# A nanobody against Cas2, mutation by mutation

A phenylalanine sits on a strand of Cas2, the CRISPR-associated endoribonuclease from Cytophagales, beside a leucine-rich helix. This strand and helix form the site for a nanobody binder. All structures and binding changes here are computed, and none is confirmed by measurement.

Target sequence: MLYLASYDIENDKLRLKVANSLLAAGLERLQRSVFVGTLDDGGQQRLLTEINRYLLDADPAGTQFMLMPLAEAYARKTDWLGHGPPDWTYHCHQALTLII

Starting nanobody: QVQLVESGGGVVQAGGSLRLSCAASGSPVRFLIVAWYRQAPGNVRRLVAAINFIRDTTNYEDSVRGRFTISRDNAENTVSLQMNSLKPEDTAIYYCNVLLQVLETGAFIISWGQGTQVTVSS

This is the structural model for those sequences.
Amino acid sequence: MLYLASYDIENDKLRLKVANSLLAAGLERLQRSVFVGTLDDGGQQRLLTEINRYLLDADPAGTQFMLMPLAEAYARKTDWLGHGPPDWTYHCHQALTLII
Amino acid sequence: QVQLVESGGGVVQAGGSLRLSCAASGSPVRFLIVAWYRQAPGNVRRLVAAINFIRDTTNYEDSVRGRFTISRDNAENTVSLQMNSLKPEDTAIYYCNVLLQVLETGAFIISWGQGTQVTVSS
Repeated sequence: MLYLASYDIENDKLRLKVANSLLAAGLERLQRSVFVGTLDDGGQQRLLTEINRYLLDADPAGTQFMLMPLAEAYARKTDWLGHGPPDWTYHCHQALTLII
Repeated sequence: QVQLVESGGGVVQAGGSLRLSCAASGSPVRFLIVAWYRQAPGNVRRLVAAINFIRDTTNYEDSVRGRFTISRDNAENTVSLQMNSLKPEDTAIYYCNVLLQVLETGAFIISWGQGTQVTVSS
């Protein structure tokens, strides 16, 4: 399933750990603290467990992480200002098929 | 967006009781994991009690076992910590920490409450 991940984390080391976990899970950075990509149920559960463990060390005030499912059709309708939209075909695993 | 609101703290005499609540406002949610932590002045934050709704398990720190009880109010979208037989050593800022799912969107959120002070006087 396609997911958007977003977070607000003040601690620099912890923020880096969360970003690295999202990259390792195959998500692409869209903005400083926003990632997108496809996860199966096992991948989603492992990612949430890992990030929850990191956030136990965080300063309680203002720390949040969100993982939101997206419908591909509605993600493609997103309005963008500034940098262009992400490669939705790649993030929905269609780009890997076309490349190979 | 979902906001966590902690309530129920205050000042109480030793032997008294307090009930802390952690409520998710905004949209209906499903709590998956809820934990209460506390931090006394000059000390590290420590786990007090946790409930895992997926595994249906509950854990308590040894010093609070039998005195504190986690509960859920399905109608109010809240989780509570009932604290009985309070001791001066229970004085701390108490924090709720959650992993929840927003029912309308399916989003998973990991968040902390802002903390609530509990003071137990002799």

Numbering runs sequentially along each chain rather than by an antibody scheme. The binder's CDR3 loop lies along the strand, with F108 and I110 forming backbone hydrogen bonds to target L67 and F65. Framework residues Y37, R45, Y95 and W112 gather around target L56 and P60. Each step mutates the reference, the best design so far.

## Step 1: P to I at position 28

Problem: How does this mutation alter the binder's predicted recognition of the target?

Solution: Predicted recognition improves, and the variant becomes the reference. Neither residue makes steady target contact from this CDR1 position, so contacts do not explain the gain.

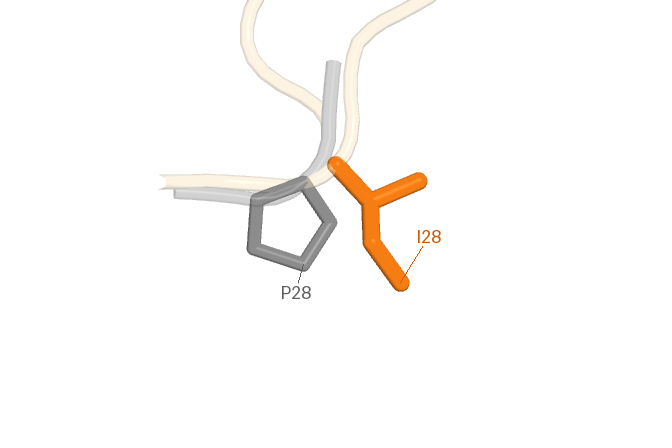
P to I at position 28, with no target residue close enough to draw; close-ups show old side chains gray, new ones orange and target residues blue. The close-ups each come from a single predicted structure, whose polar contacts are dashed; some don't hold up in repeat predictions, and the text doesn't count them.

## Step 2: N to H at position 97

Problem: Should this variant be considered a predicted downgrade from the reference?

Solution: No, it is a large predicted upgrade and is carried forward. In CDR3, N97 only grazes target N52 and L56. H97 hydrogen-bonds to that N52 and packs against L55 and L56, although binder Q1 loses a hydrogen bond to target Q64. The ring probably suits this helix by offering both polar nitrogens and a flat packing face.

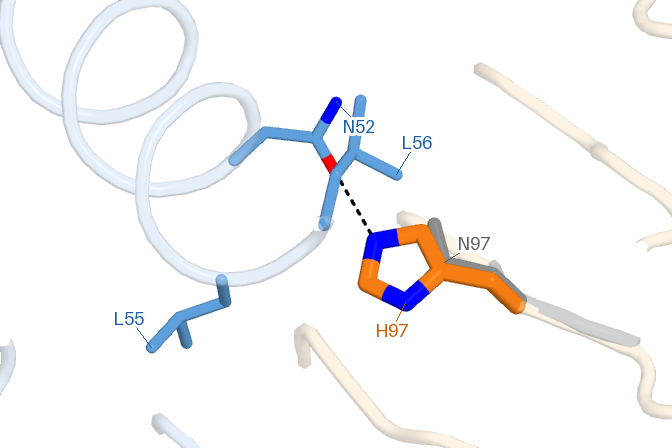
N to H at position 97, with target N52, L55 and L56.

## Step 3: T to M at position 105, F to Y at 108, I to Y at 109, S to Y at 111

Problem: Say we engineer these mutations into CDR3. Is the prediction gain, loss or no real change in binding?

Solution: A predicted loss. M105 only brushes the target, and Y108 adds a hydrogen bond to target Q44. Y109 keeps target M66 but loses Q64, while Y111 packs against Q64 instead of hydrogen-bonding. Binder H97 loses target N52 and L55. The added bulk may shift the loop, but no single mutation can be blamed.

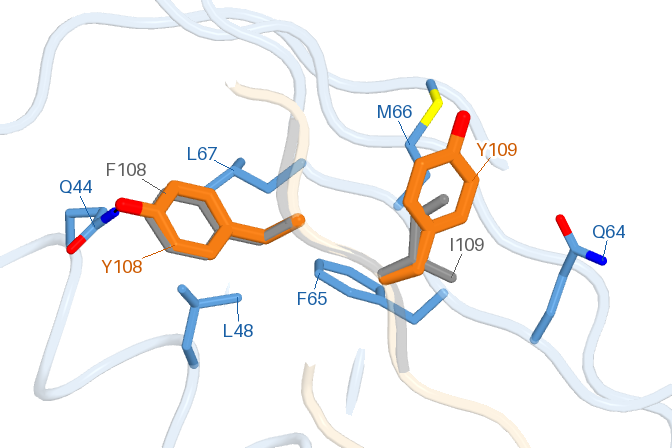
F to Y at position 108 and I to Y at 109, with target Q44, L48 and Q64 through L67.

## Step 4: T to S at position 105

Problem: What does this mutation do to predicted recognition?

Solution: Predicted recognition is about unchanged, so the reference stays. Both residues merely skim target P69, suggesting that threonine's methyl group contributes little.

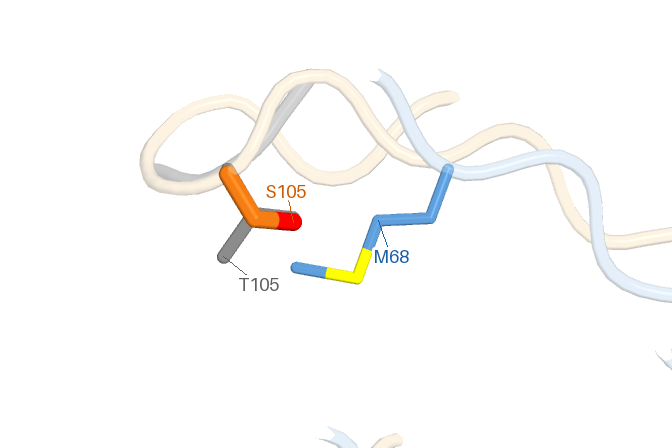
T to S at position 105, with target M68.

## Step 5: S to D at position 111

Problem: Is this variant expected to be a downgrade?

Solution: Yes, a large predicted downgrade. D111 keeps serine's hydrogen bond to target Q64 and adds packing there, but binder R45 loses its bond to the target L56 backbone. A negative charge may be costly to shield from water beside this uncharged strand.

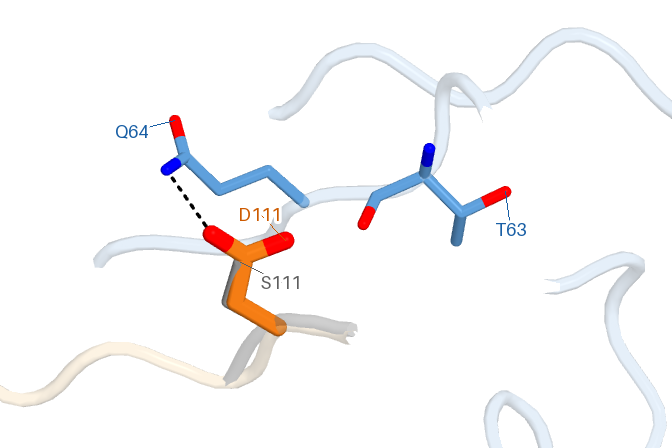
S to D at position 111, with target T63 and Q64.

## Step 6: L to K at position 99, T to D at 105, F to M at 108, I to L at 110

Problem: Say we make these mutations together. Gain, loss or no real change in predicted binding?

Solution: A large predicted loss, with no reliable placement of the binder. In the reference, binder L99 and F108 cover target L48, and I110 sits among target I51, N52, L55 and F65. Adding charges while reshaping this hydrophobic cluster plausibly disrupts it, though individual effects are unresolved.

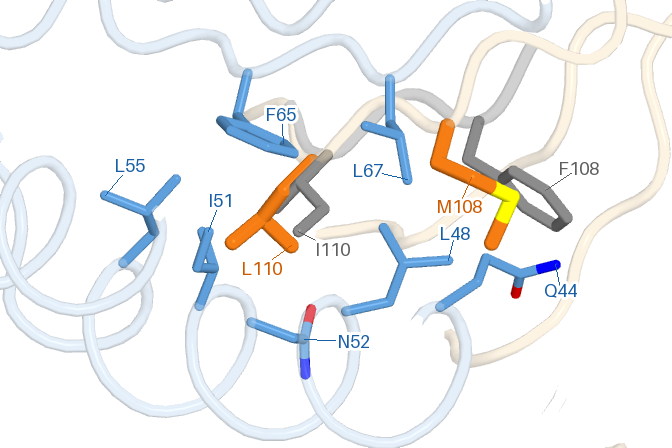
I to L at position 110 and F to M at 108, overlaid on the reference pose, with target Q44, L48, I51, N52, L55, F65 and L67.

## Step 7: N to D at position 52, F to L at 53, H to N at 97, F to Y at 108

Problem: How do these binder mutations alter predicted recognition?

Solution: Predicted recognition worsens greatly. CDR2 positions 52 and 53 have no steady target contact before or after. Y108 gains a hydrogen bond to target Q44, but N97 gives up histidine's bonding and packing on the helix. Given step 2, that reversal probably contributes.

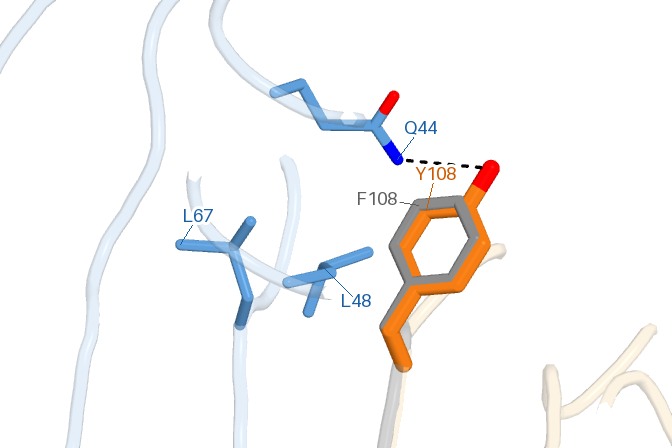
F to Y at position 108, with target Q44, L48 and L67.

## Step 8: H to T at position 97, G to V at 106, A to M at 107, S to Q at 111

Problem: Should we regard this variant as a predicted downgrade?

Solution: Yes, a large predicted downgrade, with no dependable pose. The mutations remove H97 and enlarge G106, A107 and S111, which lie by target P69, M68 and Q64 respectively. Lost helix contacts, crowding along the strand or both could be responsible.

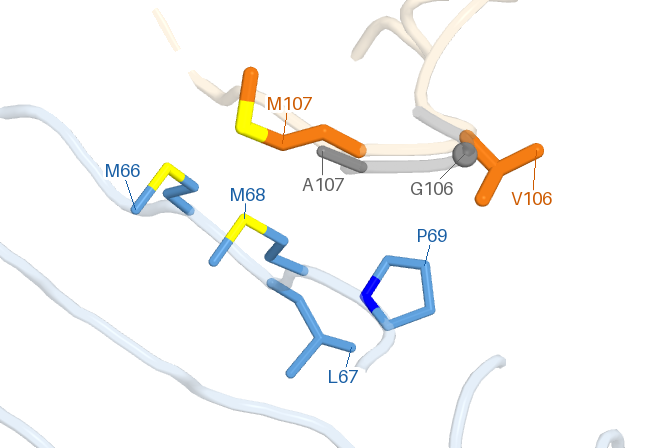
A to M at position 107 and G to V at 106, with target M66 through P69.

## Step 9: L to N at position 32, N to D at 52, I to T at 54, T to S at 105

Problem: Suppose the binder receives these mutations. Gain, loss or no real change in predicted binding?

Solution: A predicted gain, and all four enter the reference. Positions 32 (CDR1), 52 and 54 (CDR2) stay clear of steady contact, and position 105 still skims target P69. The binder's surface becomes more polar, but contacts neither explain the gain nor single out a mutation.

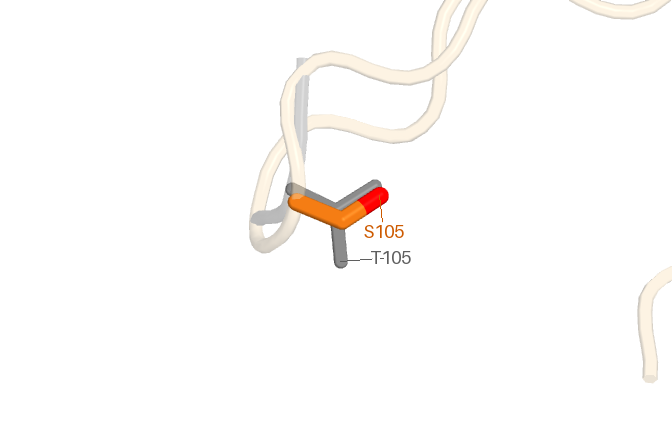
T to S at position 105, with no target residue close enough to draw.

## Step 10: I to L at position 33

Problem: How does this CDR1 mutation affect predicted recognition?

Solution: Predicted recognition is essentially unchanged, and I33 stays. The side chains are similar in size and chemistry, and neither steadily touches the target.

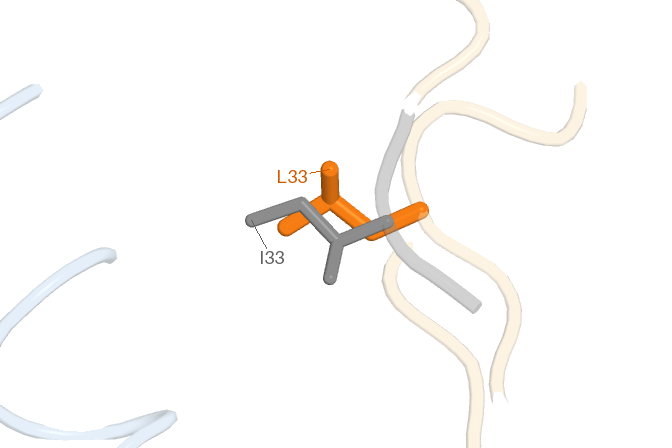
I to L at position 33, with no target residue close enough to draw.

## Step 11: H to N at position 97

Problem: Does this variant count as a predicted downgrade?

Solution: Yes, a large predicted downgrade, leaving the pose uncertain. H97 bonds to target N52 and covers L55 and L56. Asparagine can also hydrogen-bond, but probably lacks the reach and surface to do both jobs.

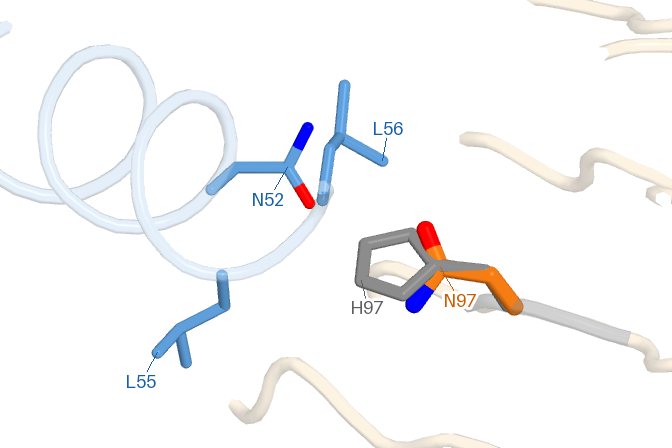
H to N at position 97, overlaid on the reference pose, with target N52, L55 and L56.

## Step 12: S to T at position 105

Problem: Say we restore threonine here. Gain, loss or no real change in predicted binding?

Solution: No real predicted change, so S105 remains. Serine grazes target P69, whereas threonine now packs against target I99. As in step 4, either small side chain seems acceptable.

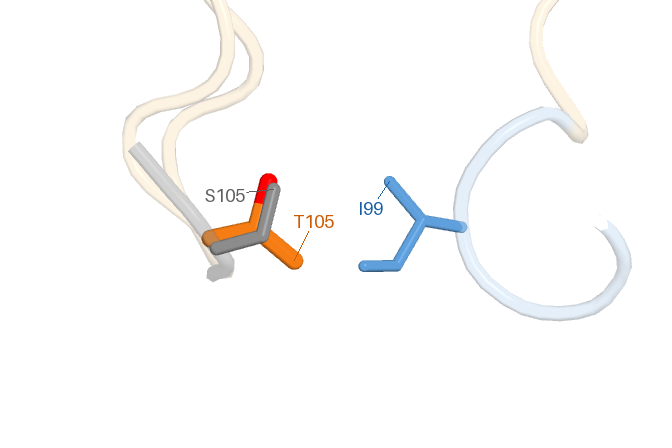
S to T at position 105, with target I99.

## Step 13: S to L at position 111

Problem: How does leucine here alter predicted recognition?

Solution: Predicted recognition is about the same, and the reference stands. L111 drops serine's hydrogen bond to target Q64 and only brushes T63 and Q64. Binder V2 also loses its backbone bond to Q64, and W112 its packing on T63. These contacts appear dispensable, which supports charge as the difficulty in step 5.

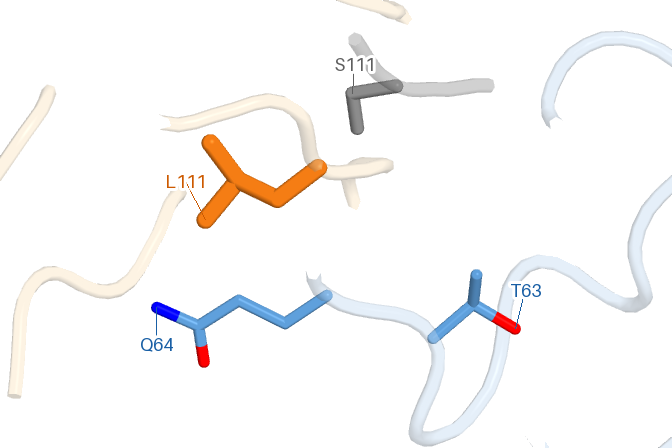
S to L at position 111, with target T63 and Q64.

## Step 14: F to Y at position 108

Problem: Is this variant, with only a hydroxyl added, a predicted downgrade?

Solution: Yes, a large predicted downgrade. Y108 retains the packing on target Q44 and L48 and the backbone bond to L67, and adds a hydrogen bond to Q44. Binder S111 loses its bond to Q64 and W112 its packing on T63, yet step 13 tolerates those losses. Contacts therefore explain little, though the hydroxyl may strain a close fit.

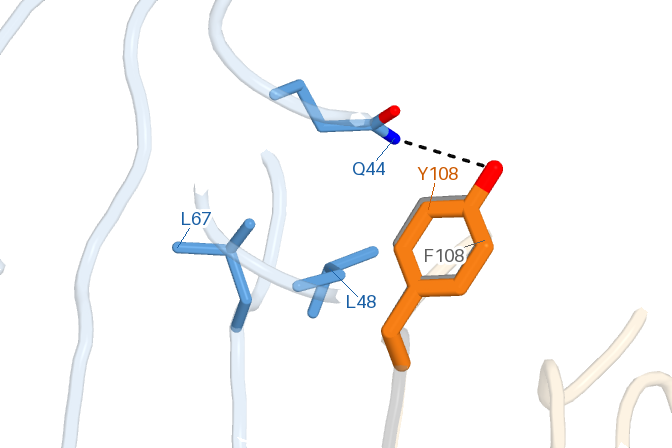
F to Y at position 108, with target Q44, L48 and L67.

## Step 15: H to E at position 97

Problem: Say we put glutamate here. Gain, loss or no real change in predicted binding?

Solution: A large predicted loss, without a trustworthy pose. Glutamate could in principle bond to target N52, as histidine does, but a carboxylate is probably a poor substitute for the ring against L55 and L56.

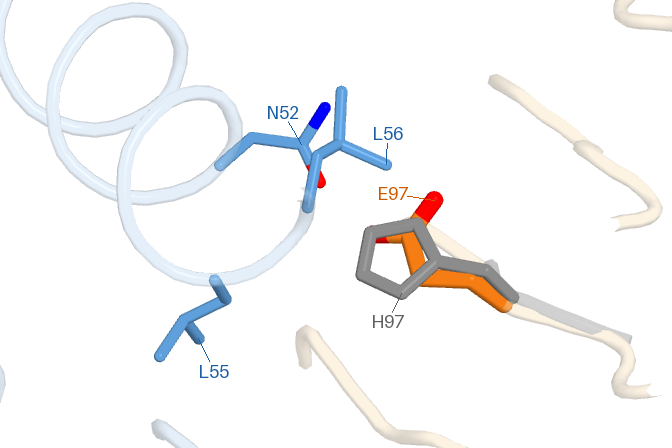
H to E at position 97, with target N52, L55 and L56.

## Step 16: I to D at position 110

Problem: How does this mutation change predicted recognition?

Solution: Predicted recognition worsens sharply, and the binder cannot be placed with confidence. I110 packs between the target's helix (I51, N52, L55) and strand (F65). Aspartate would likely bury a charge in this mostly nonpolar pocket and leave it underfilled.

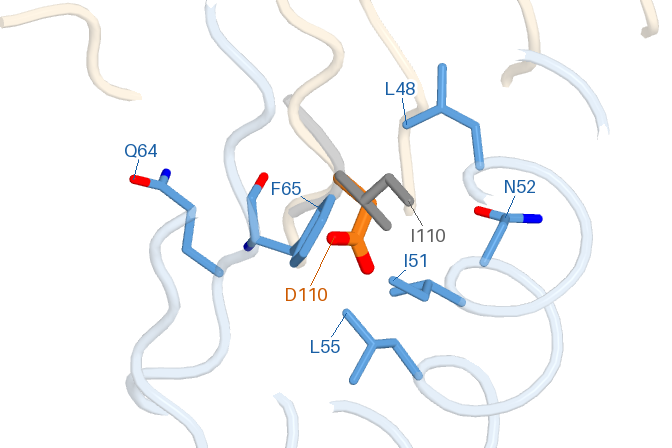
I to D at position 110, overlaid on the reference pose, with target L48, I51, N52, L55, Q64 and F65.

## Step 17: F to I at position 108

Problem: Should this variant be considered a predicted downgrade?

Solution: Yes, a large predicted downgrade. I108 loses the packing on target Q44 and L48 and the backbone bond to L67, merely grazing Q45. Binder H97 also loses target L55, and I110 loses I51. Hydrophobicity alone seems insufficient, and phenylalanine's shape may hold the loop in place.

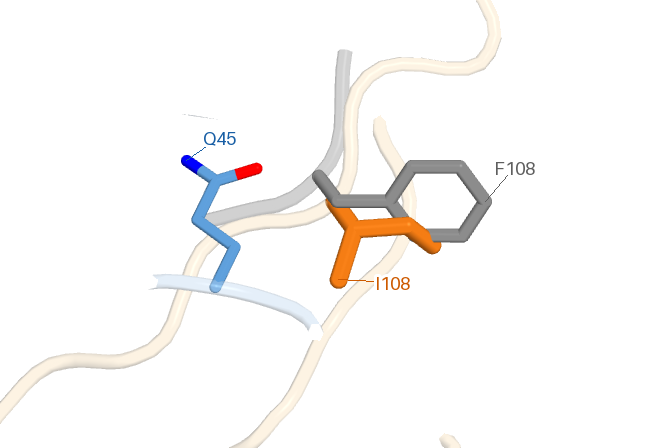
F to I at position 108, with the old binder overlaid on the new pose and target Q45 drawn.

## What this target wants from a binder

The best design comes from step 9 and carries I28, N32, D52, T54, H97 and S105. It is predicted to bind far better than the start, with a confidently modelled interface.

Final nanobody: QVQLVESGGGVVQAGGSLRLSCAASGSIVRFNIVAWYRQAPGNVRRLVAAIDFTRDTTNYEDSVRGRFTISRDNAENTVSLQMNSLKPEDTAIYYCHVLLQVLESGAFIISWGQGTQVTVSS

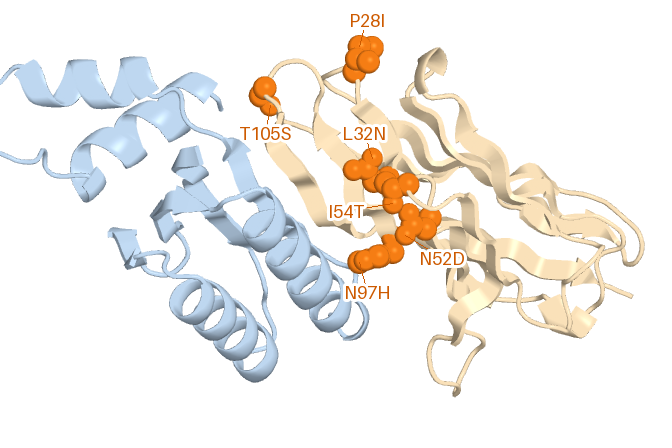
The final complex, with the target pale blue, the binder pale orange and side chains that differ from the start as orange spheres.

The predictions favor a CDR3 that pairs with the target's strand while packing against its helix. At binder position 97 they favor histidine, which bonds to target N52 and covers L55 and L56. At 108 they favor phenylalanine against target Q44 and L48, and at 110 a nonpolar side chain, here isoleucine, among I51, L55 and F65. Binder A107 and I109 line the strand, and Y37, R45, Y95 and W112 hold the region around target L56 and P60, though none of these is mutated alone.

Position 105 accepts serine or threonine, and 111 accepts serine or leucine. The predictions disfavor asparagine or glutamate at 97, tyrosine or isoleucine at 108, and aspartate at 110 or 111. Overall, they favor a close, uncharged fit, and an extra hydrogen bond is no guarantee of improvement.